User: The target is an excisionase-family DNA binding domain protein from Actinomycetes: MTIAHPNTAQRPGDPRAAAPRQAERLMTPGQVAALFNVNPKTVTRWAGAGLLGSVRTPGGHRRFRASEVFALLNQNTTQ
The starting antibody Fv is: VH: QVQLVQSGAEVKKPGSSVKVSCKASGGTFSRSFFNWVRQAPGQGLEWMGGIFPLTGGKNYAQKFQGRVTITADKSTSTAYMELSSLRSEDTAVYYCARGLDEDYVWFFTMIVWGQGTTVTVSS VL: QSVLTQPPSASGTPGQRVTISCSGSSSNIGEFSVNWYQQLPGTAPKLLIYDNNERPSGVPDRFSGSKSGTSASLAISGLQSEDEADYYCAADDDDIDGWVFGGGIKLTVL

Folding the sequences together gives this model.
């Protein structure tokens, strides 16, 4: 049984079971672009248009919350 | 049980191409990210690129851009890596490796590895 | 030349604790989690540590990882002869948009 970790894998000791309880894994524009099969500049435009939430590193680089990215991906690919 | 089984060893001449296959069983093929990594004799690991089969989205290491083509066939649960314009320096073991489709933390992590495919480029 | 820097070799005797280092930059280890791979002779790499310090199922607790700033370490306590292998650190890299590896370190058990 998985230790009380509310939104992650249930099997202790396995990478899937023992994963850290990270609420917000961050992804680069290139990683997001690969998932959607688009150019990284398109992902940047999505962020600028408010279509996908983003944060910035201290160096000014955009990052995307994995949970939001996968939620958007699932909406666009399950129809 | 998730497994990756790769195609057999290849011997190629300089200037030709090689296409290595990686057949997945177990898990969900289309929603897993597949990576290709090579290792020249006596040398370290070198990432070449990867693909997300669901969308066909892919990225390539800059060193291989223009020579590598990574594809996936969802109907056969098989990922492919093709390397063109082969040189003797491309002699290596080529591995496919995948993450898991169940969790964002491990999606890009190379958790499951194929057995490797030896490609020898000689004149 | 590898993007992440590891010493080329290390050694220890059975029962000893050894520490293996890995040095990167702000674009890789400074921003992303570190994984460690063990490669026994003639075999594919095997995931040993993920997300800096987590062990997959089946990896003994004598293997541990840590990360500080742009550097990472793998520690092996209670060293055994079967630990003789090559060890690679790996991380995502923001400039490359892909994985980068250390050059690998050959661990010899004397």
């Amino acid at each position: 049984m998985t230790i009380a970790h509310p939104n992650t894998a249930q099997r202790p000791g396995d990478p899937r079971a023992a994963a850290p309880r990270q609420a917000e894994r961050l992804m680069t524009p290139g990683q997001v672009a690969a998932l959607f099969n688009v150019n990284p500049k398109t992902v940047t435009r999505w962020a600028g248009a408010g279509l996908l939430g983003s944060v910035r590193t201290p160096g000014g680089h955009r990052r995307f919350r994995a949970s939001e990215v996968f939620a958007l991906l699932n909406q666009n690919t399950t129809q | 049980q998730v497994q990756l089984v790769q195609s057999g060893a290849e011997v190629k001449k300089p200037g030709s191409s090689v296409k290595v296959s990686c057949k997945a069983s177990g898990g969900t093929f289309s929603r897993s990210f597949f990576n290709w990594v090579r290792q020249a004799p006596g040398q370290g690991l070198e990432w070449m690129g990867g693909i997300f089969p669901l969308t066909g989205g892919k990225n390539y290491a800059q060193k291989f851009q223009g020579r590598v083509t990574i594809t996936a066939d969802k109907s056969t649960s098989t990922a492919y890596m093709e390397l063109s314009s082969l040189r003797s320096e491309d002699t290596a073991v080529y591995y496919c490796a995948r993450g898991l489709d169940e969790d964002y933390v491990w999606f890009f992590t190379m958790i499951v590895w194929g057995q490797g495919t030896t490609v020898t480029v000689s004149s | 030349q590898s993007v992440l820097t590891q010493p080329p070799s290390a050694s220890g005797t059975p029962g000893q604790r050894v520490t293996i280092s890995c040095s990167g930059s702000s674009s890789n280890i400074g921003e992303f989690s570190v994984n460690w791979y063990q490669q026994l002779p003639g075999t594919a790499p095997k995931l040993l540590i993920y997300d800096n310090n987590e062990r997959p199922s089946g990896v003994p607790d004598r293997f541990s990882g840590s990360k500080s700033g742009t550097s990472a370490s793998l520690a092996i306590s209670g060293l055994q002869s079967e630990d003789e292998a090559d060890y690679y650190c790996a991380a995502d890299d923001d400039d490359i948009d892909g994985w980068v590896f250390g050059g690998g370190i050959k661990l010899t058990v004397l």

Reply: All structures and binding changes here are computational predictions, not observations.

User: Numbering sequentially along each chain, heavy-chain F52 rests against target L35 and L73. Is the F52W variant a stronger or weaker binder than the start?

Reply: Weaker, by prediction. No reliable pose emerges to show why, though the larger ring may not fit.

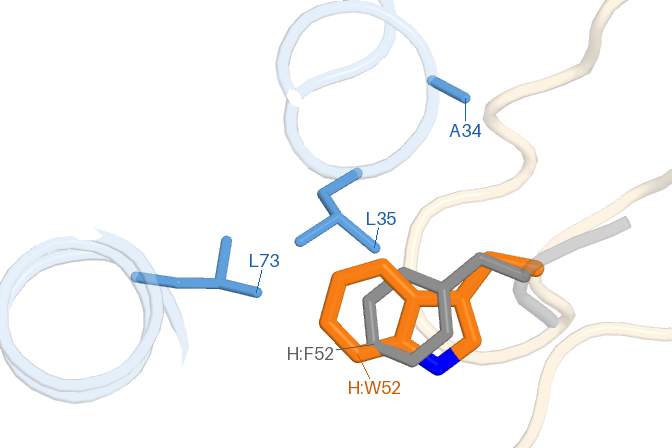
Heavy-chain F52W near target A34, L35 and L73, with the old side chain gray, the new orange and target residues blue. In every panel, a dashed line is a polar contact in that particular model; the description keeps to bonds found in a majority of the models.

User: Heavy-chain G57 grazes target A34 and N37. Would G57Y tighten or loosen the grip?

Reply: Loosen it, the model predicts. The pose is uncertain, but this spot may need glycine's smallness or backbone freedom.

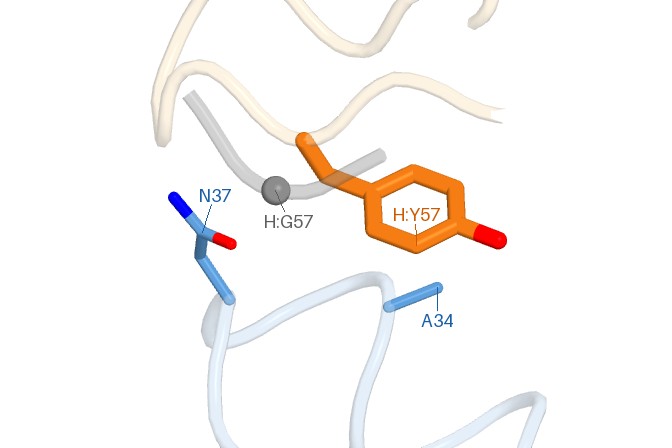
Heavy-chain G57Y with target A34 and N37.

User: Were that same glycine to take the mutation G57I, how would the binder fare?

Reply: Likely worse in predicted binding, again without a dependable pose. A branched side chain may also crowd the site. The start remains the parent sequence.

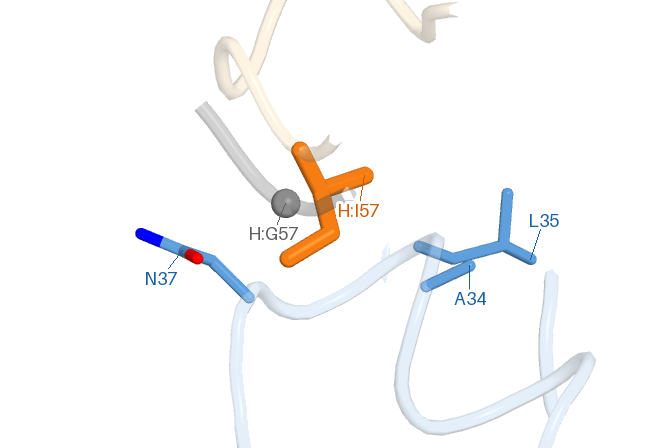
Heavy-chain G57I with target A34, L35 and N37.

User: Heavy-chain W106 lies against target P15 and hydrogen-bonds to its backbone. Would ordering W106P give me a better binder?

Reply: Yes, a better predicted binder, and it becomes the parent sequence. In a shifted pose, proline meets target R25 and heavy-chain E102 reaches target F70, while heavy-chain Y104 leaves target A66, S67 and F70. Proline may favor a better-fitting CDR-H3 shape.

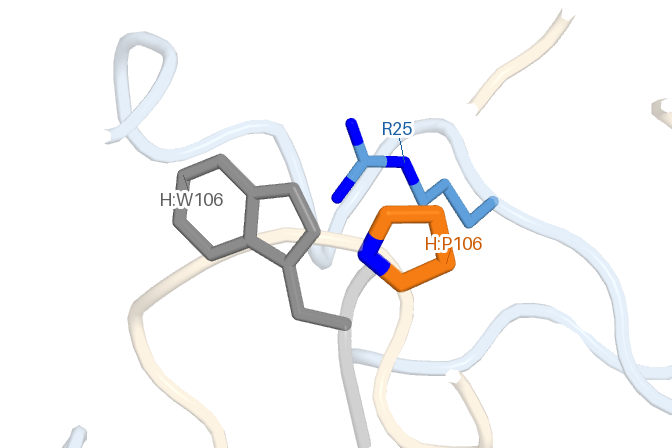
Heavy-chain W106P by target R25, with the old binder laid onto the new pose.

User: Heavy-chain L100 now has no steady contact, light-chain D51 forms a salt bridge with target R25, and light-chain D97 hydrogen-bonds to target T28. Do L100E, D51E and D97S together strengthen or weaken the complex?

Reply: Neither, as modelled, so the parent sequence stays. The salt bridge survives, but the serine loses target T28. Heavy-chain D103 and Y104 gain contacts around target R21 and Q22 as heavy-chain E102 leaves target F70, so gains may offset losses.

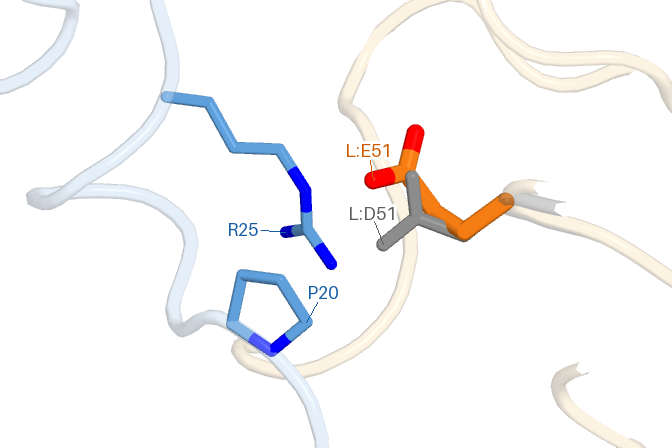
Light-chain D51E by target P20 and R25, with the old binder laid onto the new pose.

User: Light-chain F32 sits against target T28. Is the F32L variant a stronger or weaker binder than the parent sequence?

Reply: Far stronger, by prediction, and it is carried forward. Leucine contacts target T28 and R63. Light-chain E31 trades its salt bridge with target R63 for hydrogen bonds to target T57 and the G59 backbone, and heavy-chain F33 meets target A34. The smaller hydrophobic side chain probably lets CDR-L1 settle better.

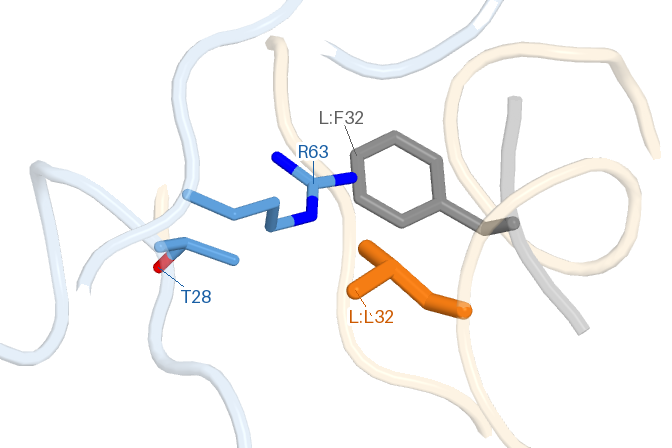
Light-chain F32L with target T28 and R63.

User: Light-chain E31 now hydrogen-bonds to target T57, H61 and the G59 backbone. Would E31S tighten or loosen the grip?

Reply: It is expected to loosen it. Serine bonds to target R63 instead, and seems too short to reach glutamate's partners.

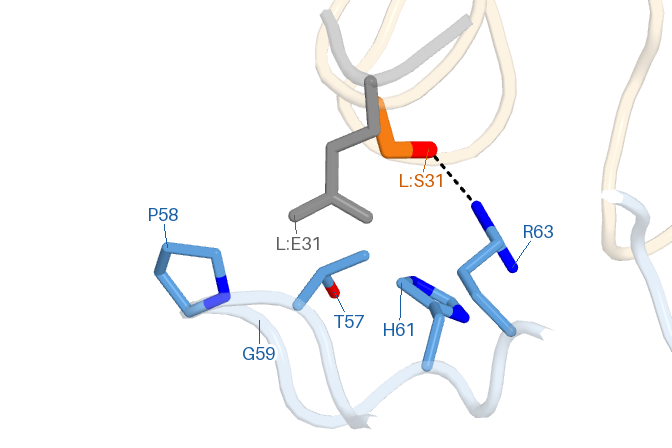
Light-chain E31S with target T57, G59, H61 and R63.

User: Heavy-chain G27 has no stable contact, heavy-chain G56 skims target N37, and light-chain D92 hydrogen-bonds to target Q31. How would a design carrying G27N, G56L and D92W fare?

Reply: Likely better, the predictions say, and it becomes the parent sequence. Tryptophan lies against target Q31 and hydrogen-bonds to T28. Light-chain D94 also gains target T28, while heavy-chain F33 loses target A34. The new asparagine and leucine add no contact, so tryptophan's broad ring is the plausible contributor, though its effect is not isolated.

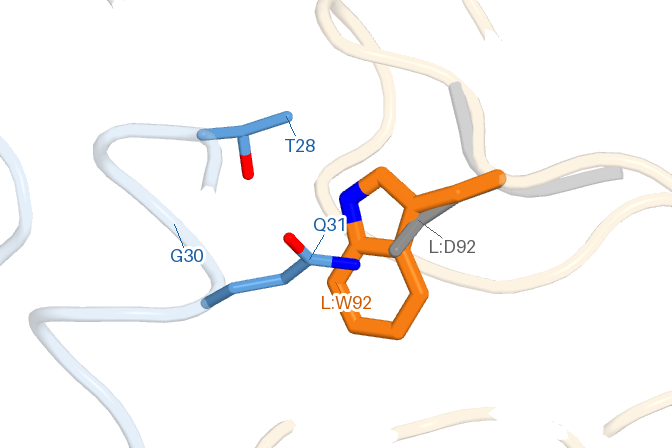
Light-chain D92W with target T28, G30 and Q31.

User: Heavy-chain L56 only brushes target N37. Would ordering the reversal, L56G, give me a better binder?

Reply: No, an equivalent one in the model. Glycine touches target N37 just as lightly, suggesting that leucine adds little. The parent sequence keeps it nonetheless.

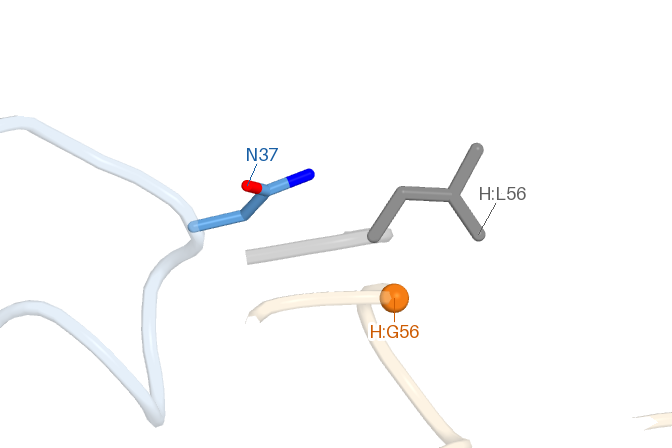
Heavy-chain L56G with target N37.

User: Heavy-chain G57 still grazes target A34 and N37. In this background, does G57I strengthen or weaken the complex?

Reply: It greatly weakens the predicted complex. No trustworthy pose results, but the outcome again suggests little tolerance for bulk here.

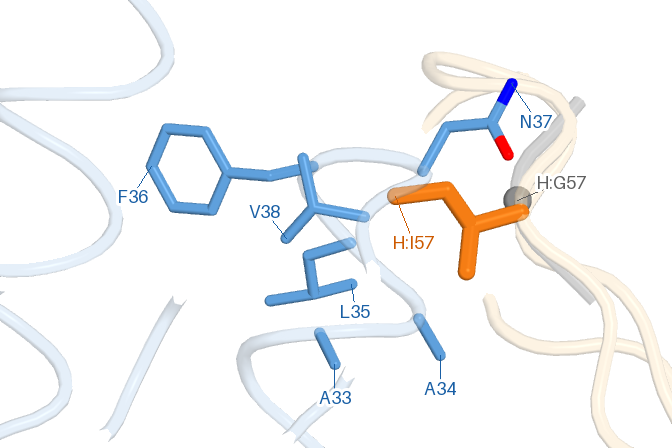
Heavy-chain G57I by target A34 and N37, with the variant laid onto the earlier design's pose.

User: Heavy-chain E102 leans on target F70. Is the E102Q variant a stronger or weaker binder?

Reply: Neither, it is computed to be about on par and is not kept. Glutamine only skims target Q22, while the heavy-chain Y104 backbone gains a hydrogen bond to target R25, perhaps compensating.

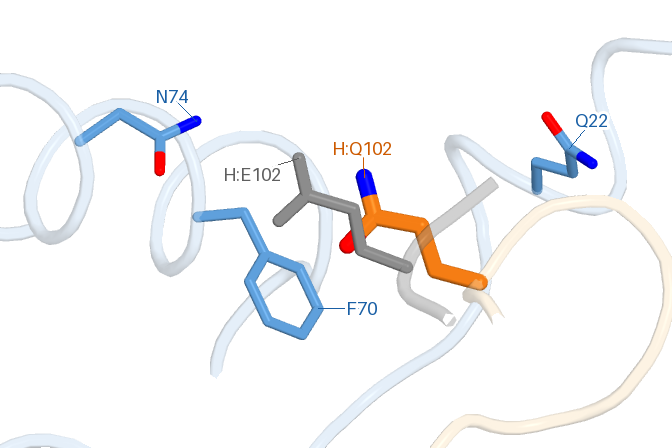
Heavy-chain E102Q with target Q22, F70 and N74.

User: Heavy-chain L54 lightly touches target L73 and T77. Would L54P tighten or loosen the grip?

Reply: Likely neither, by prediction, so leucine stays. Proline meets target I3, and the shifted binder gains contacts with target A34, R21 and Q22 but loses others with N74, N37 and F70. It looks like an even trade.

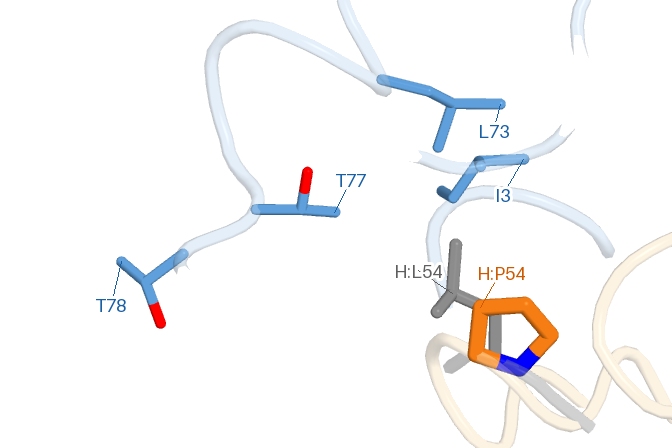
Heavy-chain L54P with target I3, L73 and T77.

User: Heavy-chain G57 grazes target A34 and N37, heavy-chain K58 skims target A34, and light-chain W92 engages target T28 and Q31. Were the binder to carry G57Y, K58F and W92I, how would it fare?

Reply: Far worse than the parent sequence, as modelled. Tyrosine presses on target A34 and N37, phenylalanine finds no steady partner, and isoleucine keeps target Q31 without the T28 hydrogen bond. Contacts with target L35, F70 and T57 are lost elsewhere. Tyrosine may push the binder out of place, consistent with its earlier result, but no single mutation can be blamed.

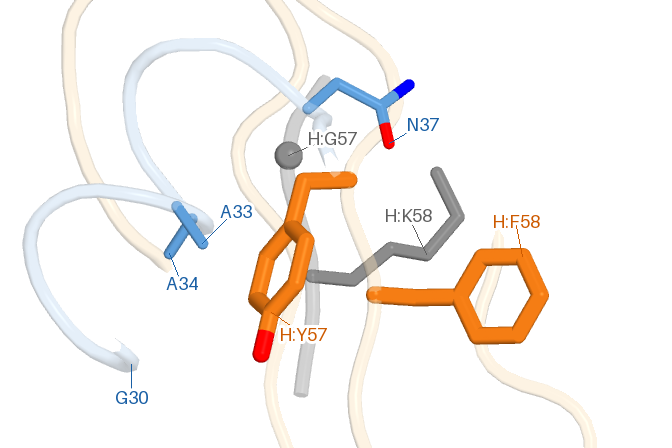
Heavy-chain G57Y and K58F with target A34 and N37.

User: Heavy-chain E102 contacts target F70, heavy-chain V105 rests on target P20 and R25, and light-chain W92 holds target T28 and Q31. Would ordering E102Q, V105E and W92N together give me a better binder?

Reply: No, a worse predicted binder. Glutamine adds a hydrogen bond to target N74, and glutamate forms a salt bridge with target R25 but leaves P20. Asparagine hardly reaches target Q31, and both it and light-chain D94 lose target T28. Since E102Q alone is neutral, losing tryptophan or valine is the likelier cause.

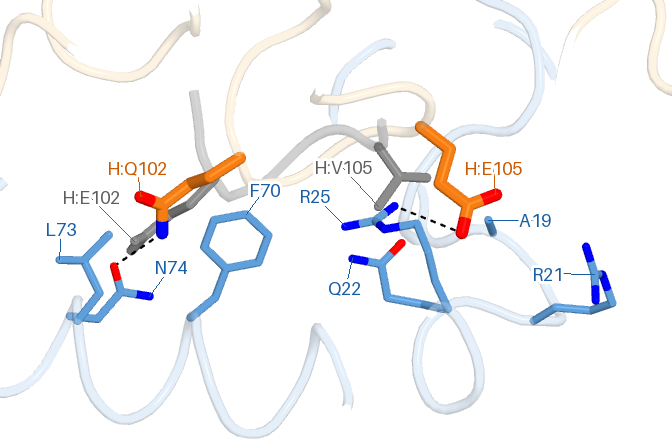
Heavy-chain E102Q and V105E with target R25, F70 and N74.

User: Light-chain Y50, in the framework, just reaches target R25. Does Y50R strengthen or weaken the complex?

Reply: Weakens it, the model indicates. Arginine puts a positive charge beside target R25, and repulsion probably drives the shift in pose. Heavy-chain E102 loses target F70, and light-chain W92 loses its hydrogen bond to target T28.

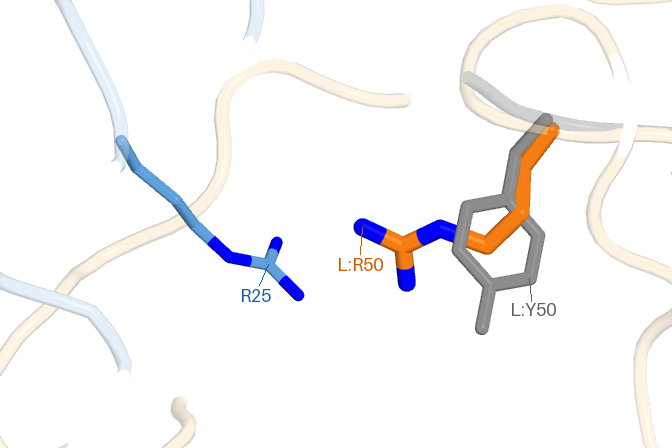
Light-chain Y50R by target R25, with the old binder laid onto the new pose.

User: Light-chain E54 makes no lasting target contact. Is the E54L variant a stronger or weaker binder?

Reply: Neither, with predicted binding about level, so the parent sequence stands. Leucine finds no partner either, presumably explaining the indifference.

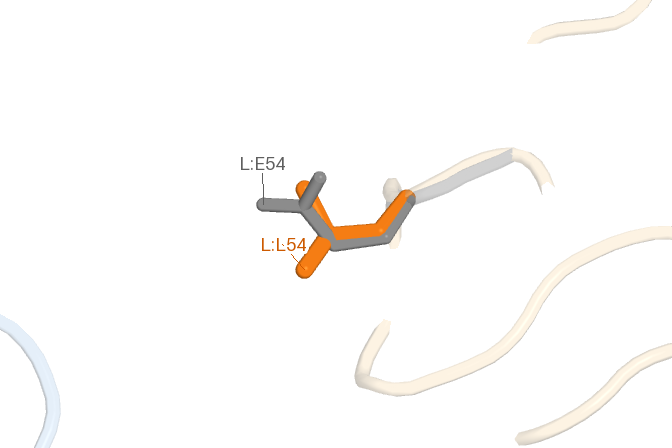
Light-chain E54L, with the old binder laid onto the new pose and no target residue close enough to draw.

User: Heavy-chain N59 brushes target G30 and A34. Would N59Q tighten or loosen the grip?

Reply: Neither is expected, and the mutation is not kept. The longer side chain hydrogen-bonds to the target G30 backbone, and the contacts do not explain why that brings no gain.

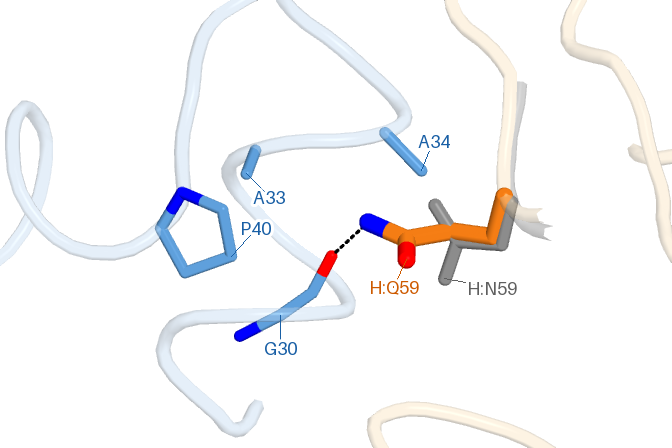
Heavy-chain N59Q with target G30 and A34.

User: Which design is best overall?

Reply: The one with heavy-chain G27N, G56L and W106P plus light-chain F32L and D92W. It is predicted to bind far better than the start, with a confidently modelled interface: VH: QVQLVQSGAEVKKPGSSVKVSCKASGNTFSRSFFNWVRQAPGQGLEWMGGIFPLTLGKNYAQKFQGRVTITADKSTSTAYMELSSLRSEDTAVYYCARGLDEDYVPFFTMIVWGQGTTVTVSS VL: QSVLTQPPSASGTPGQRVTISCSGSSSNIGELSVNWYQQLPGTAPKLLIYDNNERPSGVPDRFSGSKSGTSASLAISGLQSEDEADYYCAAWDDDIDGWVFGGGIKLTVL

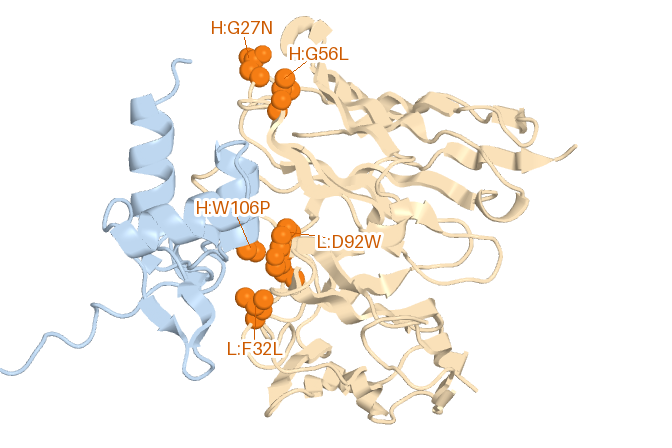
The final complex, with the target pale blue, the binder pale orange and side chains that differ from the start as orange spheres.

User: What does this target want from a binder?

Reply: The predictions favor aromatic heavy-chain F52, F107 and F108 around target L35 and its hydrophobic neighbors M27, F70 and L73. Heavy-chain T55 adds hydrogen bonds at target L35 and N37, and heavy-chain R31 at target N74. Of these binder positions only F52 is varied, so the rest are judged on contacts alone. In CDR-H3, proline is preferred to tryptophan at 106.

On the light chain, they favor leucine at 32 against target T28, and at 92 a large ring that can hydrogen-bond, meeting target T28 and Q31. Acidic residues suit the target's arginines: light-chain E31 and D94 pair with target R63 in the final model, and light-chain D51 with target R25. Glutamate at light-chain 31 also reaches target T57, G59 and H61.

They disfavor bulk at heavy-chain 57, tryptophan at heavy-chain 52, serine at light-chain 31 and positive charge beside target R25. An added hydrogen bond or salt bridge does not by itself ensure better predicted binding.